# Fitting an antibody to an Asp23/Gls24 stress protein

How does an antibody grip a surface where greasy methionines and valines lie among charged side chains and exposed backbone? It has to cover the hydrophobic parts without stranding polar groups that would otherwise bond to water. That is the problem posed by this Asp23/Gls24 family envelope stress response protein from Exiguobacterium.

Target sequence: MPYENGMHSTEGDVNVSRHVVEMIAAVAVKETKHVSFTQEDTKLSERALMKHVKVDESDEGITINLSLYIAYGQSIIKTVTAVQERITQDMDTMLAMTPRSVNVKVVGIQL

Starting antibody Fv: VH: QVQLVQSGAEVKKPGSSVKVSCKASGYTFTSDNIHWVRQAPGQGLEWMGVILPRYGVADYNQRFKGRVTITADESTSTAYMELSSLRSEDTAVYYCARTLEGGTEAAYWGQGTLVTVSS VL: DIVMTQTPLSLSVTPGQPASISCRSSRSLVNSKGENQLHWYLQKPGQSPQLLIYKASNRFIGVPDRFSGSGSGTDFTLKISRVEAEDVGVYYCSQSLNYPTTFGQGTKLEIK

Modelled complex:
């Protein structure tokens, strides 16, 4: 089942391949301070990081779901907001798209 | 000075493949997206796909059903478009085009590459 | 796919006279920042397309100010206040809001 064909409609058509959105989000997280997809520092490639990004496509737009670890002592609100803003900015710059939502679940503390 | 210089014209047989190159200069290659657009003789413009060199990912017009592959080589600042299973209706001028920095509009265009598909 | 419809498909203009080209999209082209993702190109005979107007109303660098763009949402207009011989060619509108990026059919401008 190809990931790039999750949902296709002529009305409100959001016809972008899932892997493009996954890569943009993965790079955004990698480049944002004090967050990571994994609890310990692992040197995962950008393509490997894509697998940690969950993208849902619907008639109403694109939803991006992330489960992240936050560095010890950092503000959760400020750090999550920074990730959400970076992803939103990068999608707008690169795709002329705004995600419907960027949902972040904080799953632990980065060691 | 931003420039996009494409490879030369090609004559191909039906069923074969063609790979057109697009060498970029005058800007940071990874800062913007590279689009591929074709124009059949006497016809309008048809978007084929895009590569985001910063990310190494591409996206395609579904009308080509996997016959097109777009890649980039950062070390040579060159994008490539390969079209497989060529048909006579693929005869066209193929353009690469670069977006404005921070934009989505195709601002700078290559000179075009004529691909002729005939037996 | 977002359908882009241009009118007229051909026009013939006396030098020095104005010209106007309409472009209509099948859906709004306004992005989340309130910007219209509608662009105008000119393809002169034997040349690659060149950007004239981006985001509905912004002239690209080097484009004479006799070219102007207007409109929002689904209805857009390119105007040339005083047509010159160098303006001959085919004009295209295009949207960059969604993939696939799509183009109007083109409007051929000739001097009579």
């Amino acid at each position: 089942m190809p990931y790039e064909n999750g949902m296709h409609s002529t009305e409100g058509d959001v016809n972008v391949s899932r892997h493009v959105v996954e890569m943009i989000a993965a790079v955004a997280v990698k480049e944002t301070k004090h967050v990571s997809f994994t609890q310990e520092d692992t040197k995962l490639s950008e393509r490997a990081l894509m697998k940690h990004v969950k993208v849902d496509e619907s008639d109403e737009g694109i939803t991006i779901n992330l489960s992240l670890y936050i560095a010890y002592g950092q503000s959760i609100i400020k750090t999550v907001t920074a990730v959400q803003e970076r992803i939103t900015q990068d999608m707008d710059t690169m795709l002329a798209m705004t995600p419907r939502s960027v949902n972040v679940k904080v799953v632990g503390i980065q060691l | 000075q931003v420039q996009l210089v494409q490879s030369g014209a090609e004559v191909k047989k039906p069923g074969s493949s063609v790979k057109v190159s697009c060498k970029a200069s005058g800007y940071t290659f990874t800062s913007d997206n590279i689009h591929w657009v074709r124009q059949a003789p006497g016809q309008g413009l048809e978007w084929m796909g895009v590569i985001l060199p910063r990310y190494g990912v591409a996206d395609y017009n579904q009308r080509f059903k996997g016959r097109v592959t777009i890649t980039a080589d950062e070390s040579t600042s060159t994008a490539y478009m390969e079209l497989s299973s060529l048909r006579s209706e693929d005869t066209a001028v193929y353009y690469c085009a670069r977006t404005l920095e921070g934009g989505t509009e195709a601002a700078y265009w290559g000179q075009g590459t004529l691909v002729t598909v005939s037996s | 796919d977002i359908v882009m419809t241009q009118t007229p498909l051909s026009l013939s203009v006396t030098p020095g006279q104005p010209a106007s080209i309409s472009c209509r999209s099948s859906r709004s082209l306004v992005n989340s920042k309130g910007e219209n993702q509608l662009h105008w190109y000119l393809q002169k005979p034997g040349q690659s397309p060149q950007l004239l107007i981006y985001k509905a109303s912004n002239r690209f660098i080097g484009v004479p100010d006799r070219f102007s763009g207007s409109g929002s949402g689904t209805d857009f207009t390119l105007k040339i206040s005083r047509v010159e011989a160098e303006d001959v060619g085919v004009y295209y509108c295009s949207q960059s809001l969604n993939y696939p990026t799509t183009f109007g059919q083109g409007t051929k401008l000739e001097i009579k």

All the complexes here are models, and every binding outcome is a prediction drawn from them, with nothing measured. Numbering is sequential along each chain. Antibody residues carry VH or VL; residues without a chain label belong to the target.

At the start, CDR-H2 lies against the target's helices, with VH Tyr55 on Met23, Ile24, Val27 and Met94. VH Asp59 and VL Tyr99 meet the loop around Val16 and Ser17. Each round mutates the running best.

## Round 1: VH Asp59 to Glu

What does a longer acid do in CDR-H2? Predicted binding is sharply reduced. The aspartate hydrogen-bonds to both the side chain and backbone of Ser17 and rests against Val20, whereas the glutamate variant yields no reliable docking. The extra methylene may push the carboxylate past its partners.

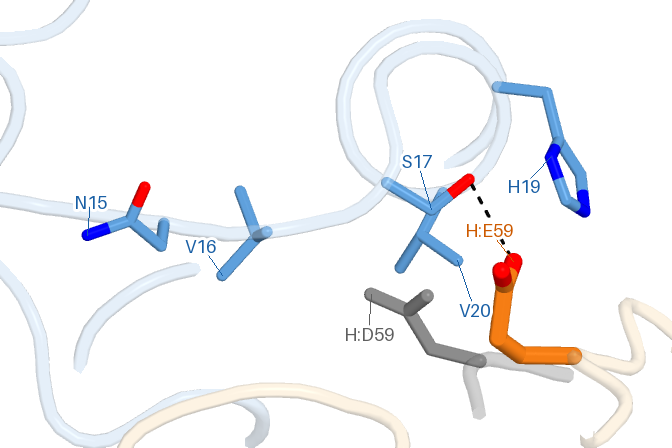
VH Asp59 to Glu near target Ser17, His19 and Val20, with the old side chain gray, the new one orange and target residues blue. Each close-up shows one of several predicted models, with close polar atoms joined by dashes; some don't hold up in repeat predictions, and the text doesn't count them.

## Round 2: VL Pro100 to Arg

How does arginine fare in CDR-L3? The modelled interface improves, and this becomes the running best. Proline made no consistent contact, but arginine lies against Asn15 and hydrogen-bonds to its backbone and to Ser17. A long hydrogen-bond donor plausibly suits this loop's exposed oxygens.

The antibody also repositions. VH Tyr55 gains a hydrogen bond to Asp90, and VL Tyr99 bonds to the Ser17 backbone as VH Asp59 releases it.

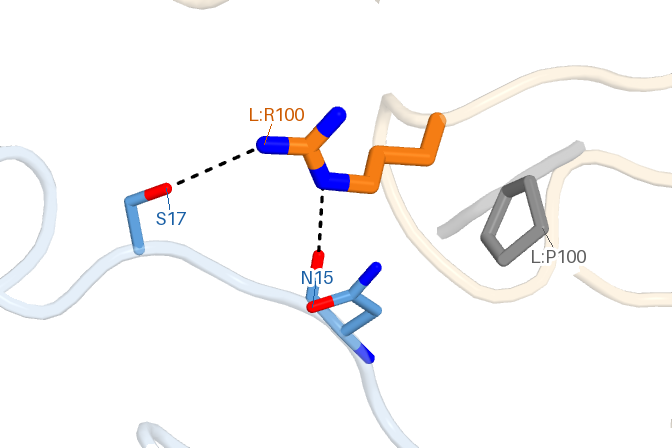
VL Pro100 to Arg, with target Asn15 and Ser17.

## Round 3: VH Leu52 to Tyr

What happens with a ring at this CDR-H2 position? The variant underperforms in silico. Leucine only grazes Val20, Ile24, Met94 and Leu95, while tyrosine presses on the last two. Closer contact brings no benefit, perhaps because a rigid, polar-tipped ring fits this greasy patch awkwardly.

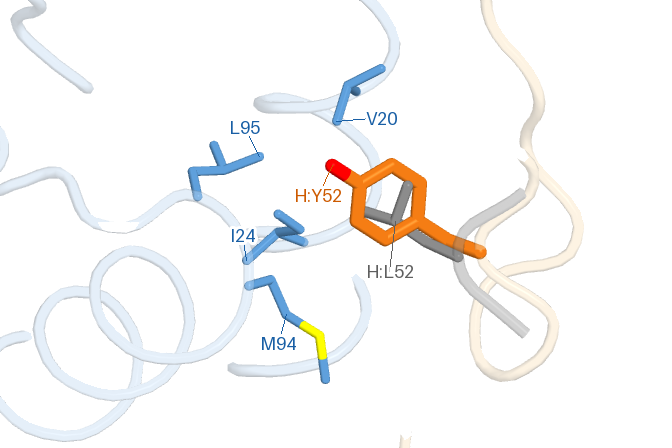
VH Leu52 to Tyr among target Val20, Ile24, Met94 and Leu95.

## Round 4: VL Tyr99 to Ala

What if CDR-L3 gives up its ring? Predicted binding is essentially unchanged, so tyrosine stays. It covers Val16, Val20 and Leu95 and bonds to the Ser17 backbone, while alanine merely brushes Met94 and Leu95. New packing elsewhere may compensate, including VH Leu52 on Met94 and VL Lys33 on Met97.

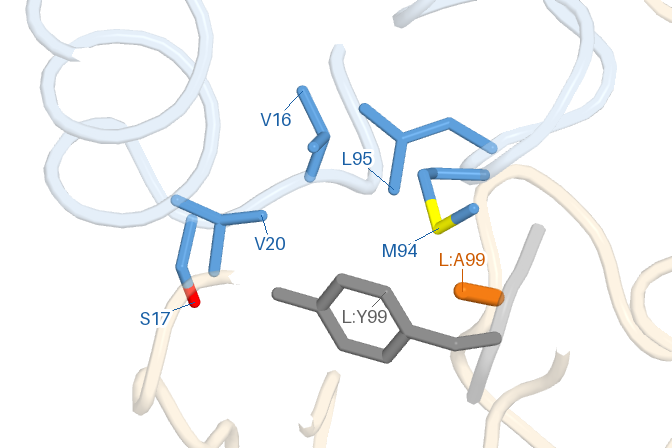
VL Tyr99 to Ala, with target Val16, Ser17, Val20 and Leu95.

## Round 5: VH Asp32 to Tyr

Does trading an acid for an aromatic in CDR-H1 matter? It is predicted to boost binding and joins the running best. Neither residue touches the target consistently, and VH Val57 loses its packing on His19, so the contacts do not explain the gain.

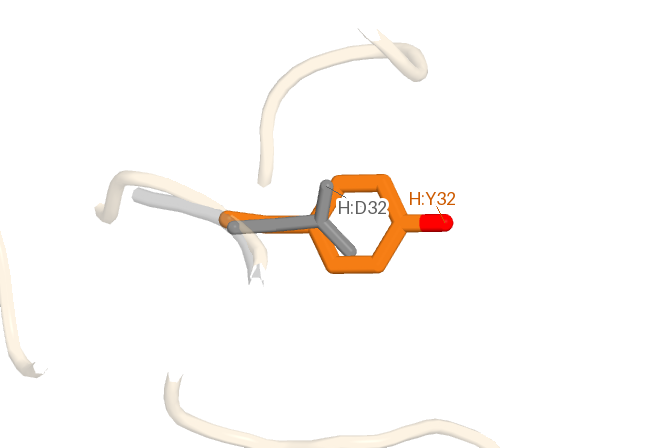
VH Asp32 to Tyr, with no target residue near enough to draw.

## Round 6: VH Tyr55 to Phe, Val57 to Ile, Gly102 to Leu; VL Arg27 to Lys

How do these four mutations fare together? The modelled interface deteriorates. VH Phe55 keeps the helical packing but has no hydroxyl to offer Asp90, and VH Ile57 trades Val20 for His19. VH Leu102 and VL Lys27, like their predecessors, only skim the target. No single mutation can be blamed.

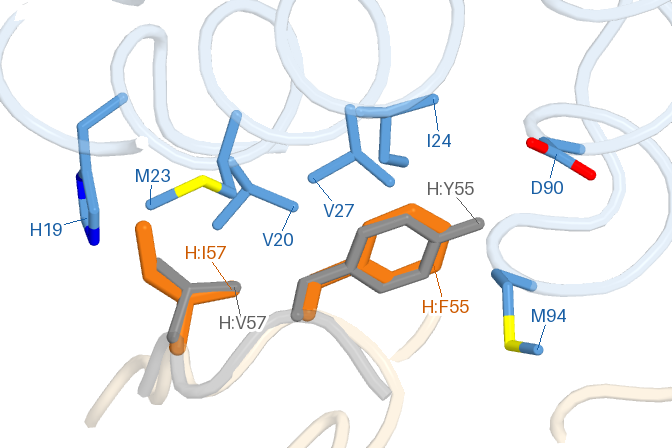
VH Tyr55 to Phe and Val57 to Ile, with target His19, Val20, Met23, Asp90 and Met94.

## Round 7: VH Tyr55 to Leu

Can an aliphatic side chain stand in here? The mutation is predicted to be damaging. Leucine still reaches Met23, Ile24, Val27 and Met94, but the Asp90 hydrogen bond disappears and VH Asp59 slips off Val20. Tyrosine's broad face probably covers the helices better, with its hydroxyl a possible bonus.

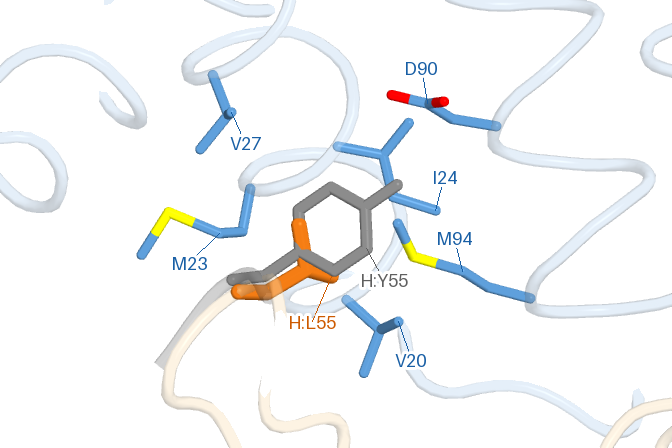
VH Tyr55 to Leu against target Met23, Ile24, Val27, Asp90 and Met94.

## Round 8: VH Ser31 to Leu, Val57 to Leu, Asp59 to Ser; VL Leu97 to Ser

What comes of reshuffling leucines and serines? Predicted binding is greatly reduced, and the model finds no convincing complex. VH Ser31 and VL Leu97 were marginal contacts, but VH Val57 sat on Val20 and Met23, and VH Asp59 held Ser17. Given round 1, losing that aspartate is a suspect, though unproven.

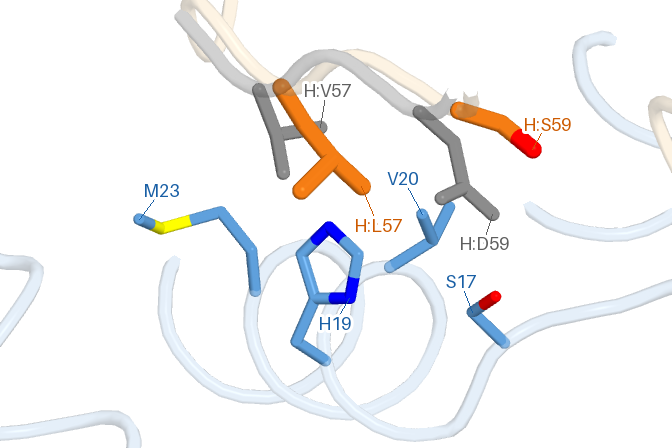
VH Val57 to Leu and Asp59 to Ser, laid onto the earlier design's pose, with target Ser17, His19, Val20 and Met23.

## Round 9: VL Tyr99 to Phe

What does removing just the hydroxyl do? It is predicted to diminish binding. Phenylalanine keeps Leu95 but loses Val16, Val20 and the Ser17 backbone bond, and VH Tyr55 lets go of Asp90. Since alanine was tolerated, the hydroxyl cannot be essential. An untethered ring may settle badly where a small residue lets its neighbours adjust.

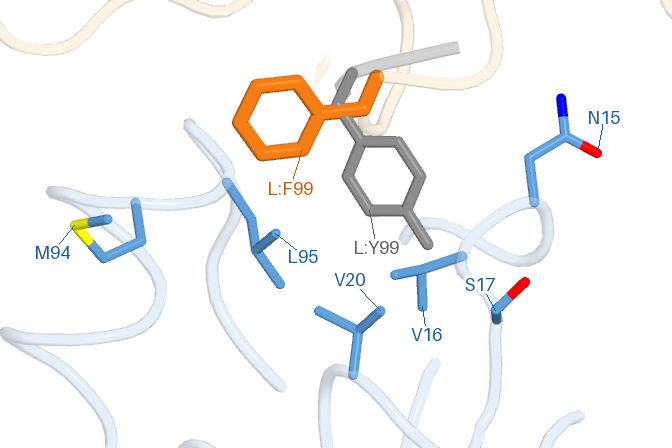
VL Tyr99 to Phe, with target Val16, Ser17, Val20 and Leu95.

## Round 10: VH Tyr55 to His, Asp59 to Glu; VL Arg27 to Tyr, Leu97 to Lys

Where does this combination land? It underperforms badly in silico, and the antibody shifts. VH His55 keeps the helical packing without bonding to Asp90, while VH Glu59 still reaches Ser17 but leaves His19. Both VL positions lose their faint contacts.

Elsewhere, VH Ala58 loses its backbone bond to His19, and VL Arg100 its bond to Ser17. The glutamate was damaging alone and may account for much of this.

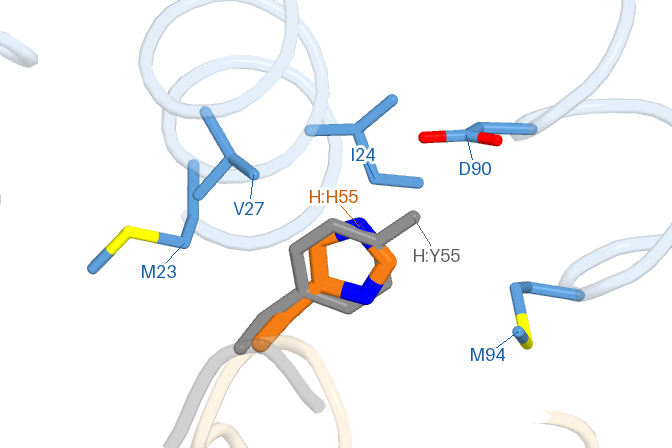
VH Tyr55 to His, with target Met23, Ile24, Val27, Asp90 and Met94.

## Round 11: VH Gly102 to Arg

What does a positive charge in CDR-H3 bring? Predicted binding holds steady, and glycine stays. Where glycine skimmed Asp92, Thr93 and Ala96, arginine forms a salt bridge with Asp92. That acid already pairs with VL Lys33, so another partner may barely repay the cost of shedding water.

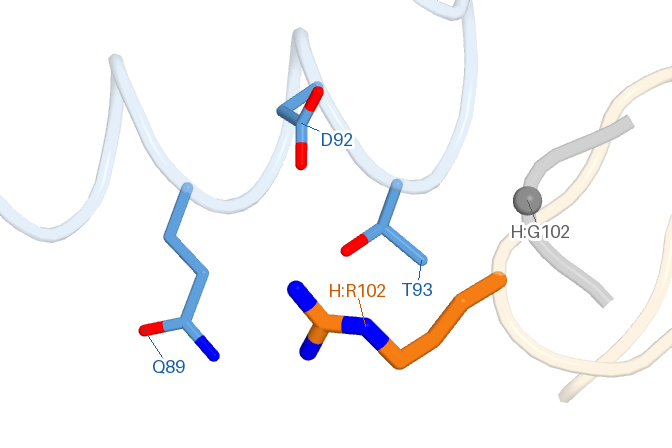
VH Gly102 to Arg beside target Gln89, Asp92 and Thr93.

## Round 12: VH Ser31 to Thr, Tyr55 to Phe, Gly56 to Ala, Gly102 to Ala

How do these small changes add up? They are predicted to be tolerated, and the running best stands. VH Phe55 again packs without the Asp90 bond, while VH Ala56 makes a backbone hydrogen bond to Arg47, which glycine only grazed. VH Thr31 and VH Ala102 remain peripheral. The hydroxyl of VH Tyr55 looks dispensable here, although gains elsewhere could mask a cost.

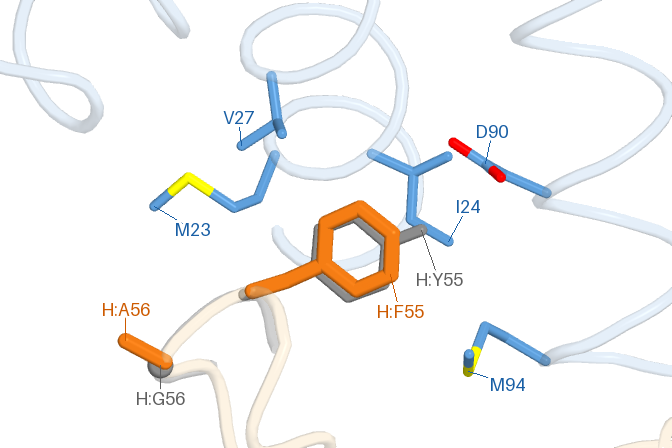
VH Tyr55 to Phe and Gly56 to Ala, with target Met23, Ile24, Val27, Asp90 and Met94.

## Round 13: VL Asn98 to Gly

Does this CDR-L3 side chain matter? The modelled interface scores about the same, so asparagine remains. It lies against Asn15 and Val16 and bonds to the Leu95 backbone, all of which glycine barely reaches. A new backbone bond from VL Arg100 to Asn15 may offset the loss.

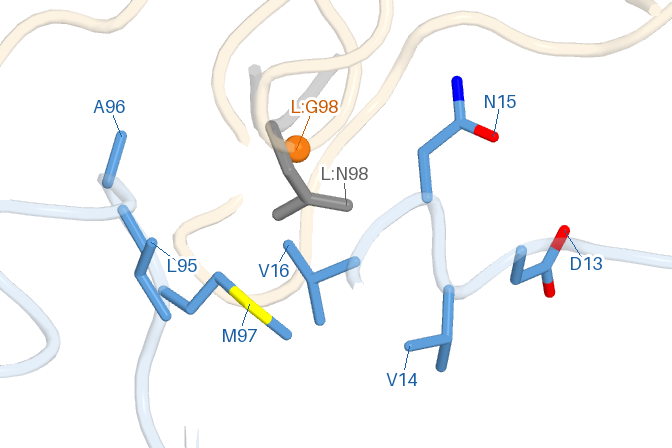
VL Asn98 to Gly, with target Asn15, Val16 and Leu95.

## Round 14: VH Ser31 to Asp, Arg54 to Tyr, Glu101 to Pro; VL Gln37 to Arg

What follows from rearranging these charges? The variant outperforms in silico and becomes the running best. VH Arg54 formed a salt bridge with Glu31 but sat near the positive Arg86. Tyrosine hydrogen-bonds to Glu31 and packs against it, without that repulsion.

VH Asp31 and VL Arg37 remain glancing contacts, and VH Pro101 makes no stable one. VH Asp59 regains the Ser17 backbone as VL Tyr99 releases it. The credit belongs to the group.

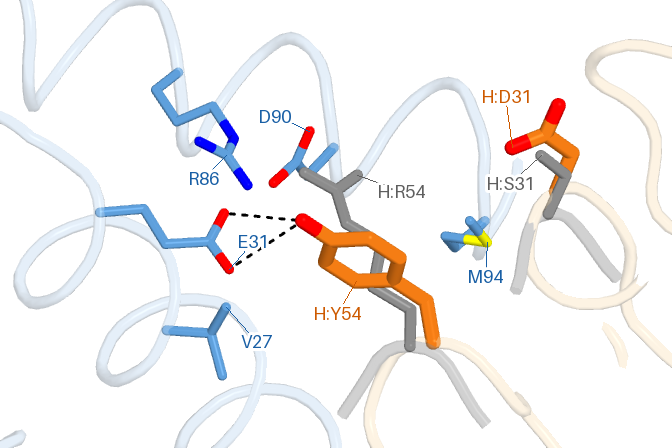
VH Arg54 to Tyr and Ser31 to Asp, with target Val27, Glu31, Arg86 and Met94.

## Round 15: VH Leu52 to Val

How does a shorter hydrophobe fare? Predicted binding is strongly reduced. Valine packs on Met94, which leucine only grazed, but VH Tyr54 loses its packing on Glu31, VH Asp59 leaves Val20, and VL Arg100 stops bonding to Ser17. With both larger and smaller replacements faring worse, leucine may be a spacer that keeps other contacts aligned.

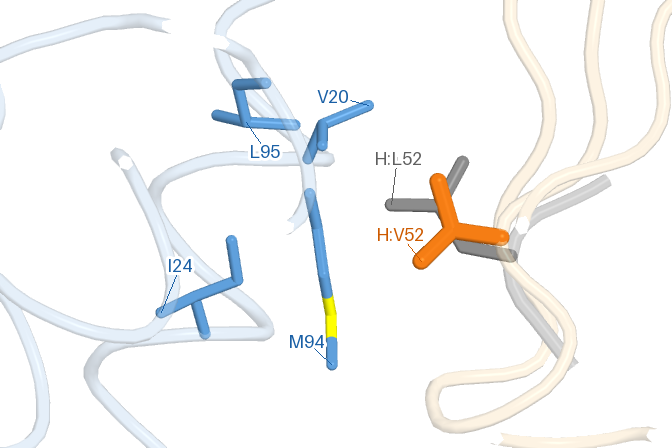
VH Leu52 to Val among target Val20, Ile24, Met94 and Leu95.

## Round 16: VH Tyr54 to Lys

What if the positive charge returns? The mutation is predicted to be tolerated, and tyrosine stays. Lysine replaces the hydrogen bond and packing on Glu31 with a salt bridge, again close to Arg86, while VH Tyr55 loses its Asp90 bond. Relief of repulsion alone therefore seems unlikely to explain round 14.

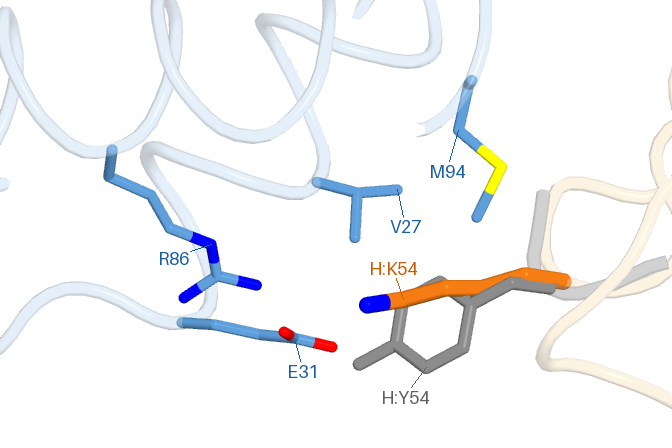
VH Tyr54 to Lys, with target Glu31 and Arg86.

## What the target wants

The overall best comes from round 14 and combines its four mutations with VL Pro100 to Arg and VH Asp32 to Tyr. Its predicted binding is much improved over the start, and its interface is modelled with confidence.

Final design: VH: QVQLVQSGAEVKKPGSSVKVSCKASGYTFTDYNIHWVRQAPGQGLEWMGVILPYYGVADYNQRFKGRVTITADESTSTAYMELSSLRSEDTAVYYCARTLPGGTEAAYWGQGTLVTVSS VL: DIVMTQTPLSLSVTPGQPASISCRSSRSLVNSKGENRLHWYLQKPGQSPQLLIYKASNRFIGVPDRFSGSGSGTDFTLKISRVEAEDVGVYYCSQSLNYRTTFGQGTKLEIK

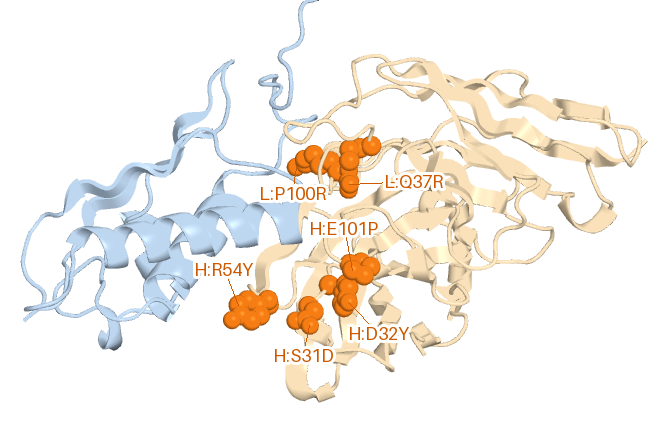
The final complex, with the target pale blue, the antibody pale orange and side chains that differ from the start as orange spheres.

On the helices, the predictions favor a broad aromatic at VH 55 over Met23, Ile24, Val27 and Met94, with leucine at VH 52. VH Val57 and backbone bonds to His19 and Arg47 complete that face. Glu31 accepts either tyrosine or lysine at VH 54.

At the loop around Asn15 and Ser17, they favor polar groups of the right reach: a short aspartate at VH 59 and a long arginine at VL 100. Tyrosine at VH 32 also helps in the models, for no visible reason.

The predictions argue against lengthening VH Asp59, resizing VH Leu52, or placing leucine at VH 55 or phenylalanine at VL 99. An extra salt bridge to Asp92 offers no clear gain, so a new contact is best judged by what happens across the whole modelled interface.